Editing a nanobody against a bacterial dehydrogenase

The target is a D-isomer specific 2-hydroxyacid dehydrogenase catalytic domain-containing protein from Pseudomonadota.

Target sequence: MSAKERVVFLDRATFTADDLPIPRFEHNWSEYPDTEAADIVPRLFWATTAITHACPIDAETIGQLHKLTRIVVTGPAKIDVEACAARGIVLQPLATSNGSGQALVSLLEAMVEAASSGAQS

Starting nanobody, numbered sequentially along the chain: EVQLLESGGGLVQPGGSLRLSCAASGFTVSDHYMSWVRQAPGKGPEWVSGIDPDDGKKYYADSVKGRFTISRDNSKNTLYLQMNSLRAEDTAVYYCAKDNTTYNGRGYGDYRGQGTLVTVSS

Co-folded model of the target and the binder:
């Protein structure tokens, strides 16, 4: 079965905005209240998009992942920017510290649309 | 009802081999991303191996490459892990895992079986 977008939110409990709307693009979604360091690779292995507030994603983690194409950062999580660039992983902070669920989903929708490379989706 | 039932664990000497099985029901194994994850006593989980349902590509952690082989038998709806050249560090409870995702919705947590214990003792 072909997976389009596989989104994983590692520490969903940190995102206290009201509603988190369903993205309009075809996707699979999994979320966890929080993720300990040892769980990061097992939880992200099949993800195309990772969302993290505080869970770090270092070069060793990125080296173990094969499907990841984008990381959305909603908080202070430490992300290895150089490793992302080397793998073509798009790293995008959510612009405001108190961003809404709609802002997060709109960002994801925009990132997925941009990756479609000039095709109307 | 989704169920995953791991088996095949046991006590083995270093250098030995074991084959783990994961019998699945409630879904078709070949349609899903499937993984083996292990947890040694007192440690967090470690991803071991996985298989992509779309192209059948197999993935392995560096610690097991060349020694472990993941496979599936679609007629039996079963995932396997062949473990060769076992080492003391491979001692762990091994779990078969299915991504706990929801198509165009929200999924929560991990979905895995009860696990099967592998003990490699010198």
């Amino acid at each position: 079965m072909s997976a389009k977008e596989r989104v994983v939110f590692l520490d969903r409990a940190t995102f206290t905005a009201d509603d988190l709307p369903i993205p309009r693009f075809e996707h699979n979604w999994s979320e966890y209240p929080d993720t300990e360091a040892a769980d990061i690779v097992p939880r992200l292995f099949w993800a195309t998009t990772a969302i993290t507030h505080a869970c770090p994603i270092d070069a060793e983690t990125i080296g173990q992942l094969h499907k990841l194409t984008r990381i959305v950062v909603t908080g202070p999580a430490k992300i290895d920017v150089e490793a992302c660039a080397a793998r073509g992983i798009v790293l995008q902070p959510l612009a405001t510290s108190n961003g809404s669920g709609q802002a997060l989903v709109s960002l994801l929708e925009a990132m997925v649309e941009a990756a479609s490379s000039g095709a109307q989706s | 009802e989704v169920q995953l039932l791991e088996s095949g664990g046991g006590l083995v000497q270093p250098g030995g081999s074991l084959r783990l099985s994961c019998a699945a029901s409630g879904f078709t194994v070949s349609d899903h991303y499937m993984s083996w994850v292990r947890q040694a006593p007192g440690k967090g989980p470690e991803w071991v191996s996985g298989i992509d349902p779309d192209d059948g590509k197999k993935y392995y952690a560096d610690s097991v490459k060349g020694r472990f082989t993941i496979s599936r038998d679609n007629s039996k709806n079963t995932l396997y892990l062949q473990m060769n050249s076992l080492r003391a560090e491979d001692t762990a409870v091994y779990y078969c895992a299915k991504d706990n995702t929801t198509y165009n919705g929200r999924g929560y947590g991990d979905y895995r079986g009860q696990g099967t214990l592998v003990t490699v003792s010198s």

All structures and outcomes here are computed rather than measured, with binding predicted from how a model scores the interface.

With the starting nanobody as the reference, what does Asn104Val in CDR3 do?

Prediction: The mutant ranks lower. Asn104 packs against and hydrogen-bonds to target His27, whereas valine finds no lasting contact. The pose shifts, and binder Thr102 loses its backbone bond to target Trp29, suggesting that asparagine helps position the loop.

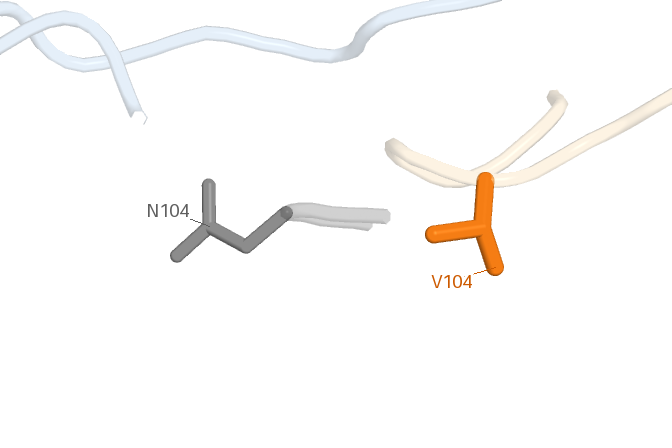
Asn104Val, with the old binder overlaid on the new pose, the old side chain gray and the new orange; target residues, blue in close-ups, are too distant to appear. Here and below, any dashes link polar atoms that lie close in one sampled model; the description keeps to bonds found in a majority of the models.

How does Asp52Gly in CDR2 fare?

Prediction: It is predicted to weaken binding. Aspartate forms a salt bridge with target Lys67 and rests against Trp46. Glycine, lacking a side chain, gives up the charge pair and only grazes the ring, while binder Ser35 loses its hydrogen bond to that tryptophan.

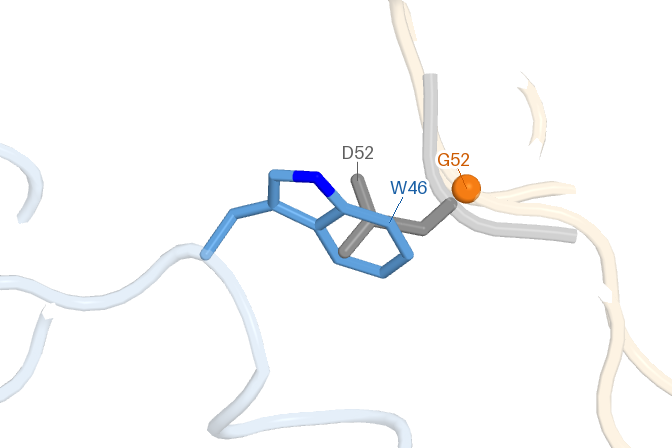
Asp52Gly beside target Trp46, with the old binder overlaid on the new pose.

What about Thr101Asp in CDR3?

Prediction: This mutant ranks higher and becomes the reference. Packing against target Asn28 and Trp29 gives way to a backbone hydrogen bond to Asn28. The new negative charge may also suit the target's nearby Arg6.

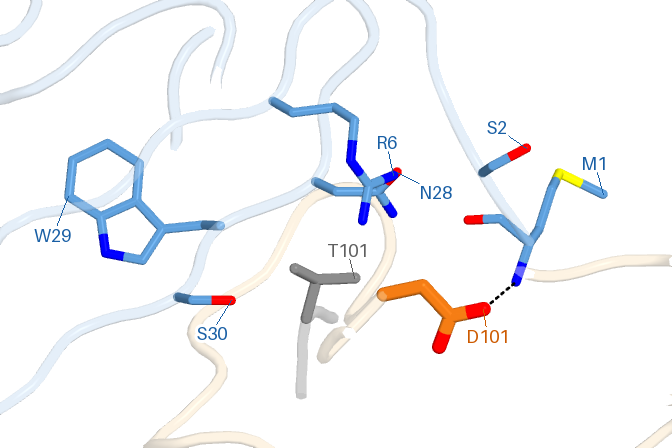
Thr101Asp among target Arg6, Asn28, Trp29 and Ser30.

What follows from Tyr59Arg in CDR2?

Prediction: The predicted effect is strongly negative. Tyrosine lies against target Phe45, Trp46 and His66, and arginine loses the Trp46 contact. A flexible, charged chain is probably a poor substitute for a ring on this aromatic patch.

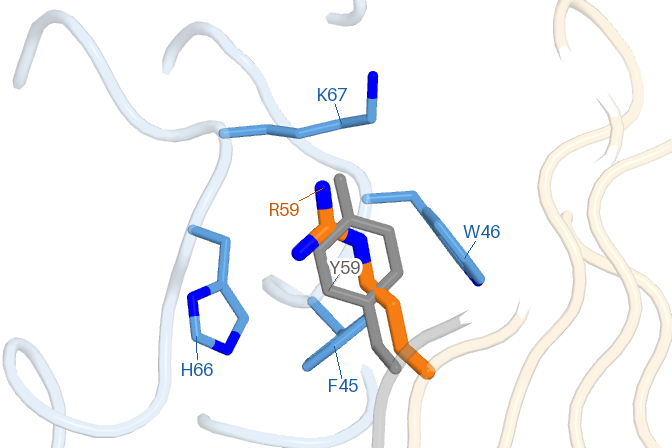
Tyr59Arg with target Phe45, Trp46, His66 and Lys67.

Where does Asp110Met in CDR3 rank?

Prediction: It is superior by the score and is carried forward. Aspartate only brushes target Tyr32, while methionine packs against Arg43, plausibly because its nonpolar chain suits the hydrocarbon stretch of arginine.

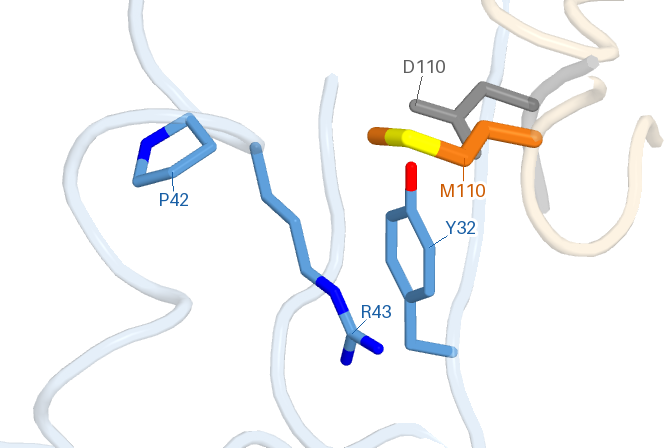
Asp110Met near target Tyr32, Pro42 and Arg43.

What happens with Tyr33Ile/Asn104Gln/Gly107Ser, spanning CDR1 and CDR3?

Prediction: The mutant ranks far lower. In the reference, Tyr33 sits against target Arg6 and Trp46, Asn104 bonds to His27, and Gly107 pairs with the backbone of Trp29 and Glu31. The mutant cannot be placed reliably, so its contacts are unknown, and no single edit can be blamed.

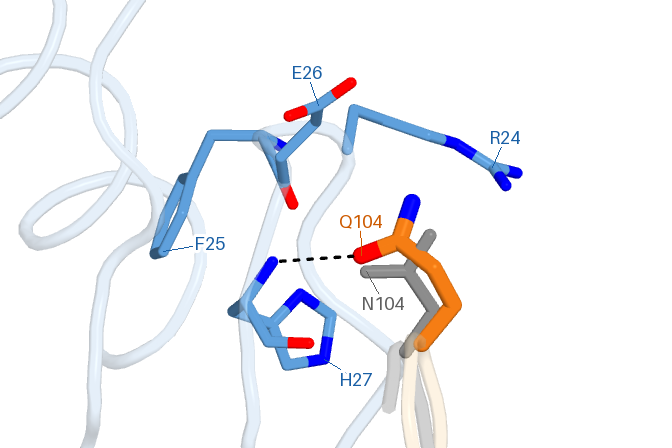
Asn104Gln with target Arg24, Phe25, Glu26 and His27.

Does Tyr33Arg in CDR1 help or hurt?

Prediction: This mutant is predicted to bind more weakly. Arginine keeps the packing against target Arg6 and Trp46 and adds hydrogen bonds to Ser2, Asn28 and the Ala3 backbone. However, it puts a positive charge beside Arg6, and repulsion may outweigh those gains.

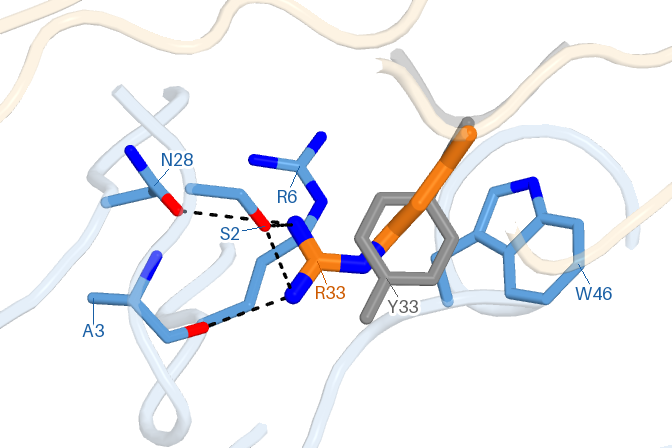
Tyr33Arg amid target Ser2, Ala3, Arg6, Asn28 and Trp46.

How does Tyr59Ser in CDR2 compare?

Prediction: It is far inferior by the score. Serine still meets target Phe45 but loses Trp46 and His66. As with arginine here, the missing aromatic ring is the likely cause.

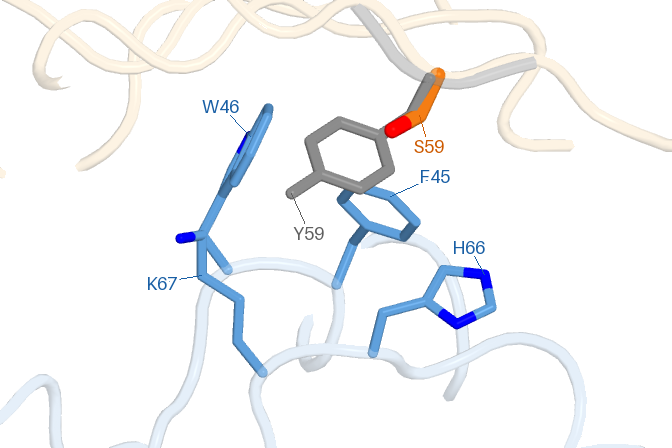
Tyr59Ser with target Phe45, Trp46, His66 and Lys67.

What should we expect of Thr102Val in CDR3?

Prediction: The ranking is essentially unchanged, and the reference stays. A backbone bond to target Trp29 gives way to glancing contact with His27, Asn28 and Trp29, so that bond appears dispensable.

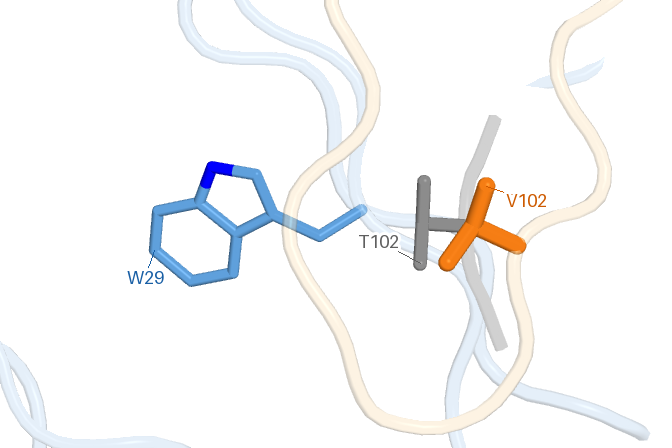
Thr102Val beside target Trp29.

And Tyr33Leu in CDR1?

Prediction: The predicted effect is negative. Leucine meets target Arg6 and Trp46 just as tyrosine does, so the contacts do not explain the drop. A flat ring may fit these partners better than either leucine or arginine.

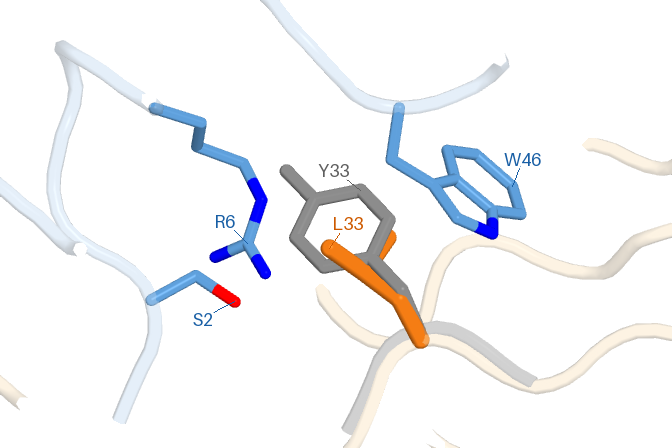
Tyr33Leu near target Ser2, Arg6 and Trp46.

What comes of Asp52Thr/Asn104Asp/Tyr108Met, across CDR2 and CDR3?

Prediction: The combination is predicted to weaken binding greatly. Thr52 retains target Trp46 but loses the Lys67 salt bridge. Asp104 merely skims target Ile22 and His27, without asparagine's hydrogen bonds, and position 108 stays in faint contact with Glu31. The losses at 52 and 104 echo the earlier single edits, though their shares cannot be separated.

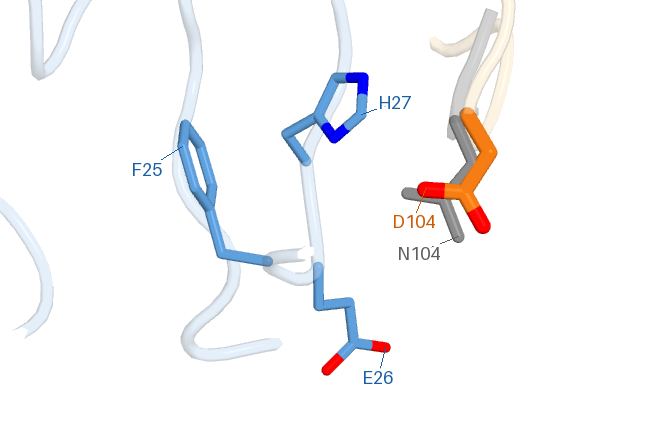
Asn104Asp with target Phe25, Glu26 and His27.

What is the effect of Tyr108Ile in CDR3?

Prediction: It ranks about level with the reference and is not kept. Isoleucine packs against target Glu31, which tyrosine hardly reaches, but closer contact here seems to matter little.

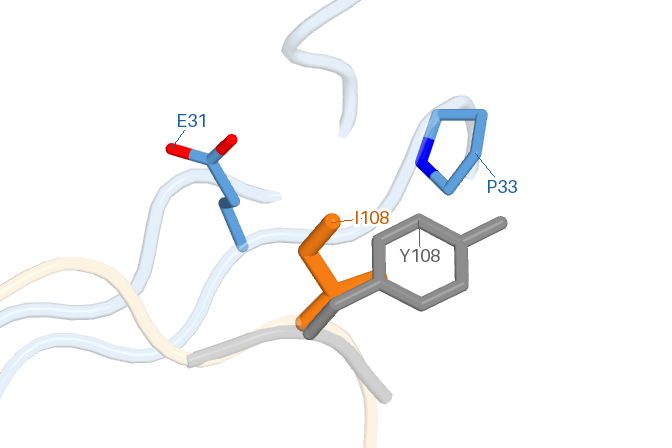
Tyr108Ile beside target Glu31 and Pro33.

How does CDR3 respond to Asp99Glu/Tyr108Lys/Met110Glu?

Prediction: The mutant is inferior by the score. Glu99 keeps aspartate's charge yet loses its salt bridge to target Arg6, perhaps because the longer chain misplaces the carboxylate. Lys108 settles against target Glu31, and Glu110 trades Arg43 for Tyr32. Either lost contact could contribute.

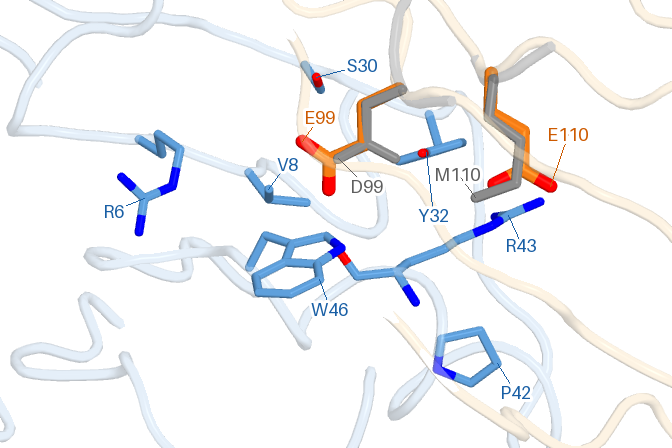
Asp99Glu and Met110Glu with target Arg6, Tyr32, Arg43 and Trp46.

Where does Tyr59Trp/Asp99Ile/Arg106Tyr, in CDR2 and CDR3, land?

Prediction: It ranks lower. Trp59 preserves packing with target Phe45, Trp46 and His66. Tyr106, like arginine, bonds to the target backbone at Leu20 and Pro21 and lies against Leu20, Ile22 and Trp29. The salt bridges from binder 99 to target Arg6 and from binder 106 to target Glu31 disappear, a plausible cause that this combination cannot isolate.

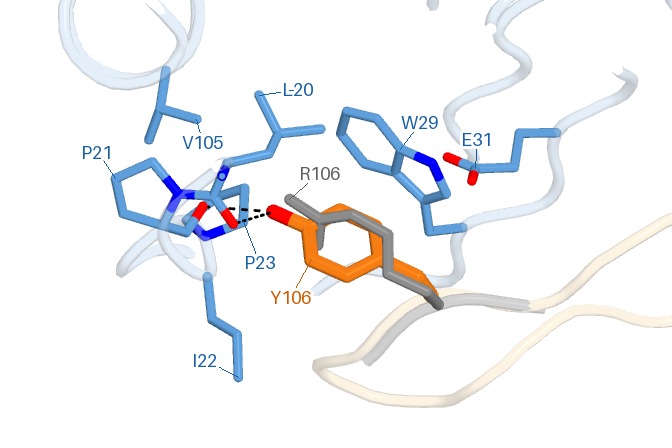
Arg106Tyr with target Leu20, Pro21, Ile22, Trp29 and Glu31.

What does Asp101Trp/Gly107Phe/Gly109Met do in CDR3?

Prediction: The mutant is predicted to bind much more weakly. In the current reference, Asp101 forms a salt bridge with target Arg6, while the glycines pair with the target backbone, Gly107 at Trp29 and Glu31 and Gly109 at Glu31. Bulky side chains may obstruct this close approach, but no trustworthy pose emerges to confirm it.

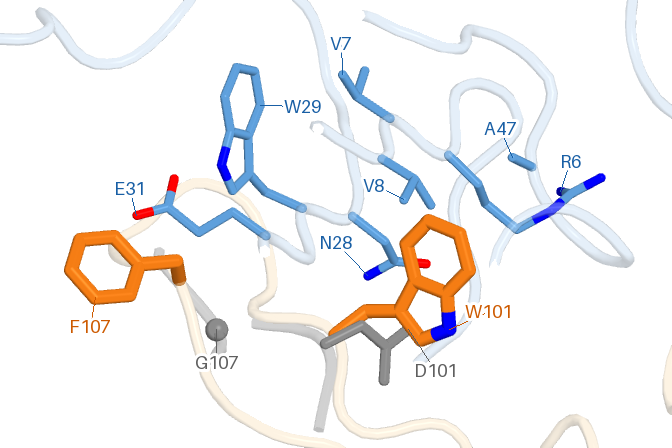
Asp101Trp and Gly107Phe with target Arg6, Asn28, Trp29 and Glu31.

How does His32Ser/Gly105Val/Tyr108Lys, in CDR1 and CDR3, fare?

Prediction: It is predicted to strengthen binding and becomes the reference. The edited positions explain little: 32 still has no stable contact, 105 still grazes target Ile22, His27 and Trp29, and 108 still brushes Glu31. Elsewhere, binder Asn100 gains hydrogen bonds to target Arg6, Asn28 and Ser30, while Asp101 loses its packing with Asn28, Thr102 its backbone pairing with Trp29, and Arg106 its salt bridge. The loop may settle more favorably overall, but no one edit earns the credit.

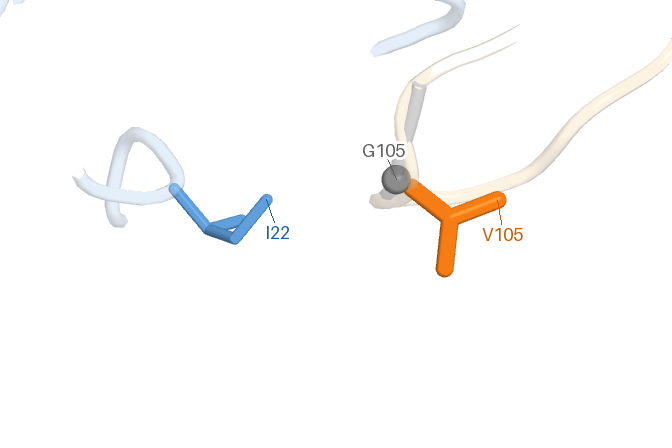
Gly105Val beside target Ile22.

The best design overall carries His32Ser/Thr101Asp/Gly105Val/Tyr108Lys/Asp110Met. It ranks far higher than the start, and its interface is predicted with confidence.

Final sequence: EVQLLESGGGLVQPGGSLRLSCAASGFTVSDSYMSWVRQAPGKGPEWVSGIDPDDGKKYYADSVKGRFTISRDNSKNTLYLQMNSLRAEDTAVYYCAKDNDTYNVRGKGMYRGQGTLVTVSS

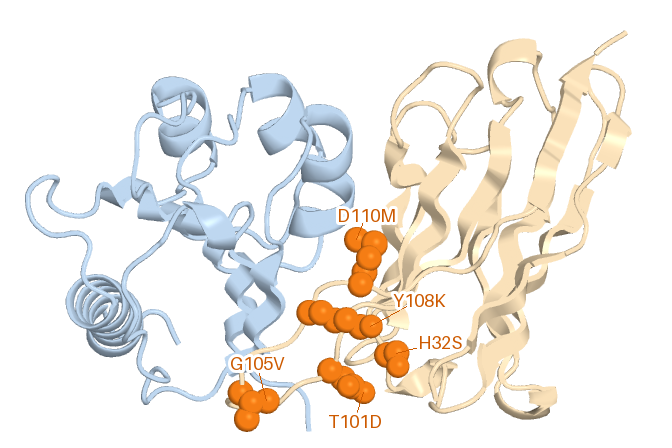
The final complex, with the target pale blue, the binder pale orange and side chains that differ from the start as orange spheres.

What, then, does this target want from a binder? The predictions favor aromatic rings around target Phe45 and Trp46, supplied by binder Tyr59 and Tyr33 alongside the untested framework Trp47. They favor short acidic side chains near the target's positive charges: Asp52 for Lys67, and Asp101 and probably Asp99 near Arg6.

Along the target strand from His27 to Tyr32, they favor a hydrogen-bonding CDR3 that keeps Asn104 and probably the small Gly107, with Met110 reaching target Arg43. Binder positions 102 and 108 appear more tolerant. The predictions argue against losing the rings at 33 and 59, placing positive charge beside target Arg6, and, more tentatively, adding bulk where the two backbones pair.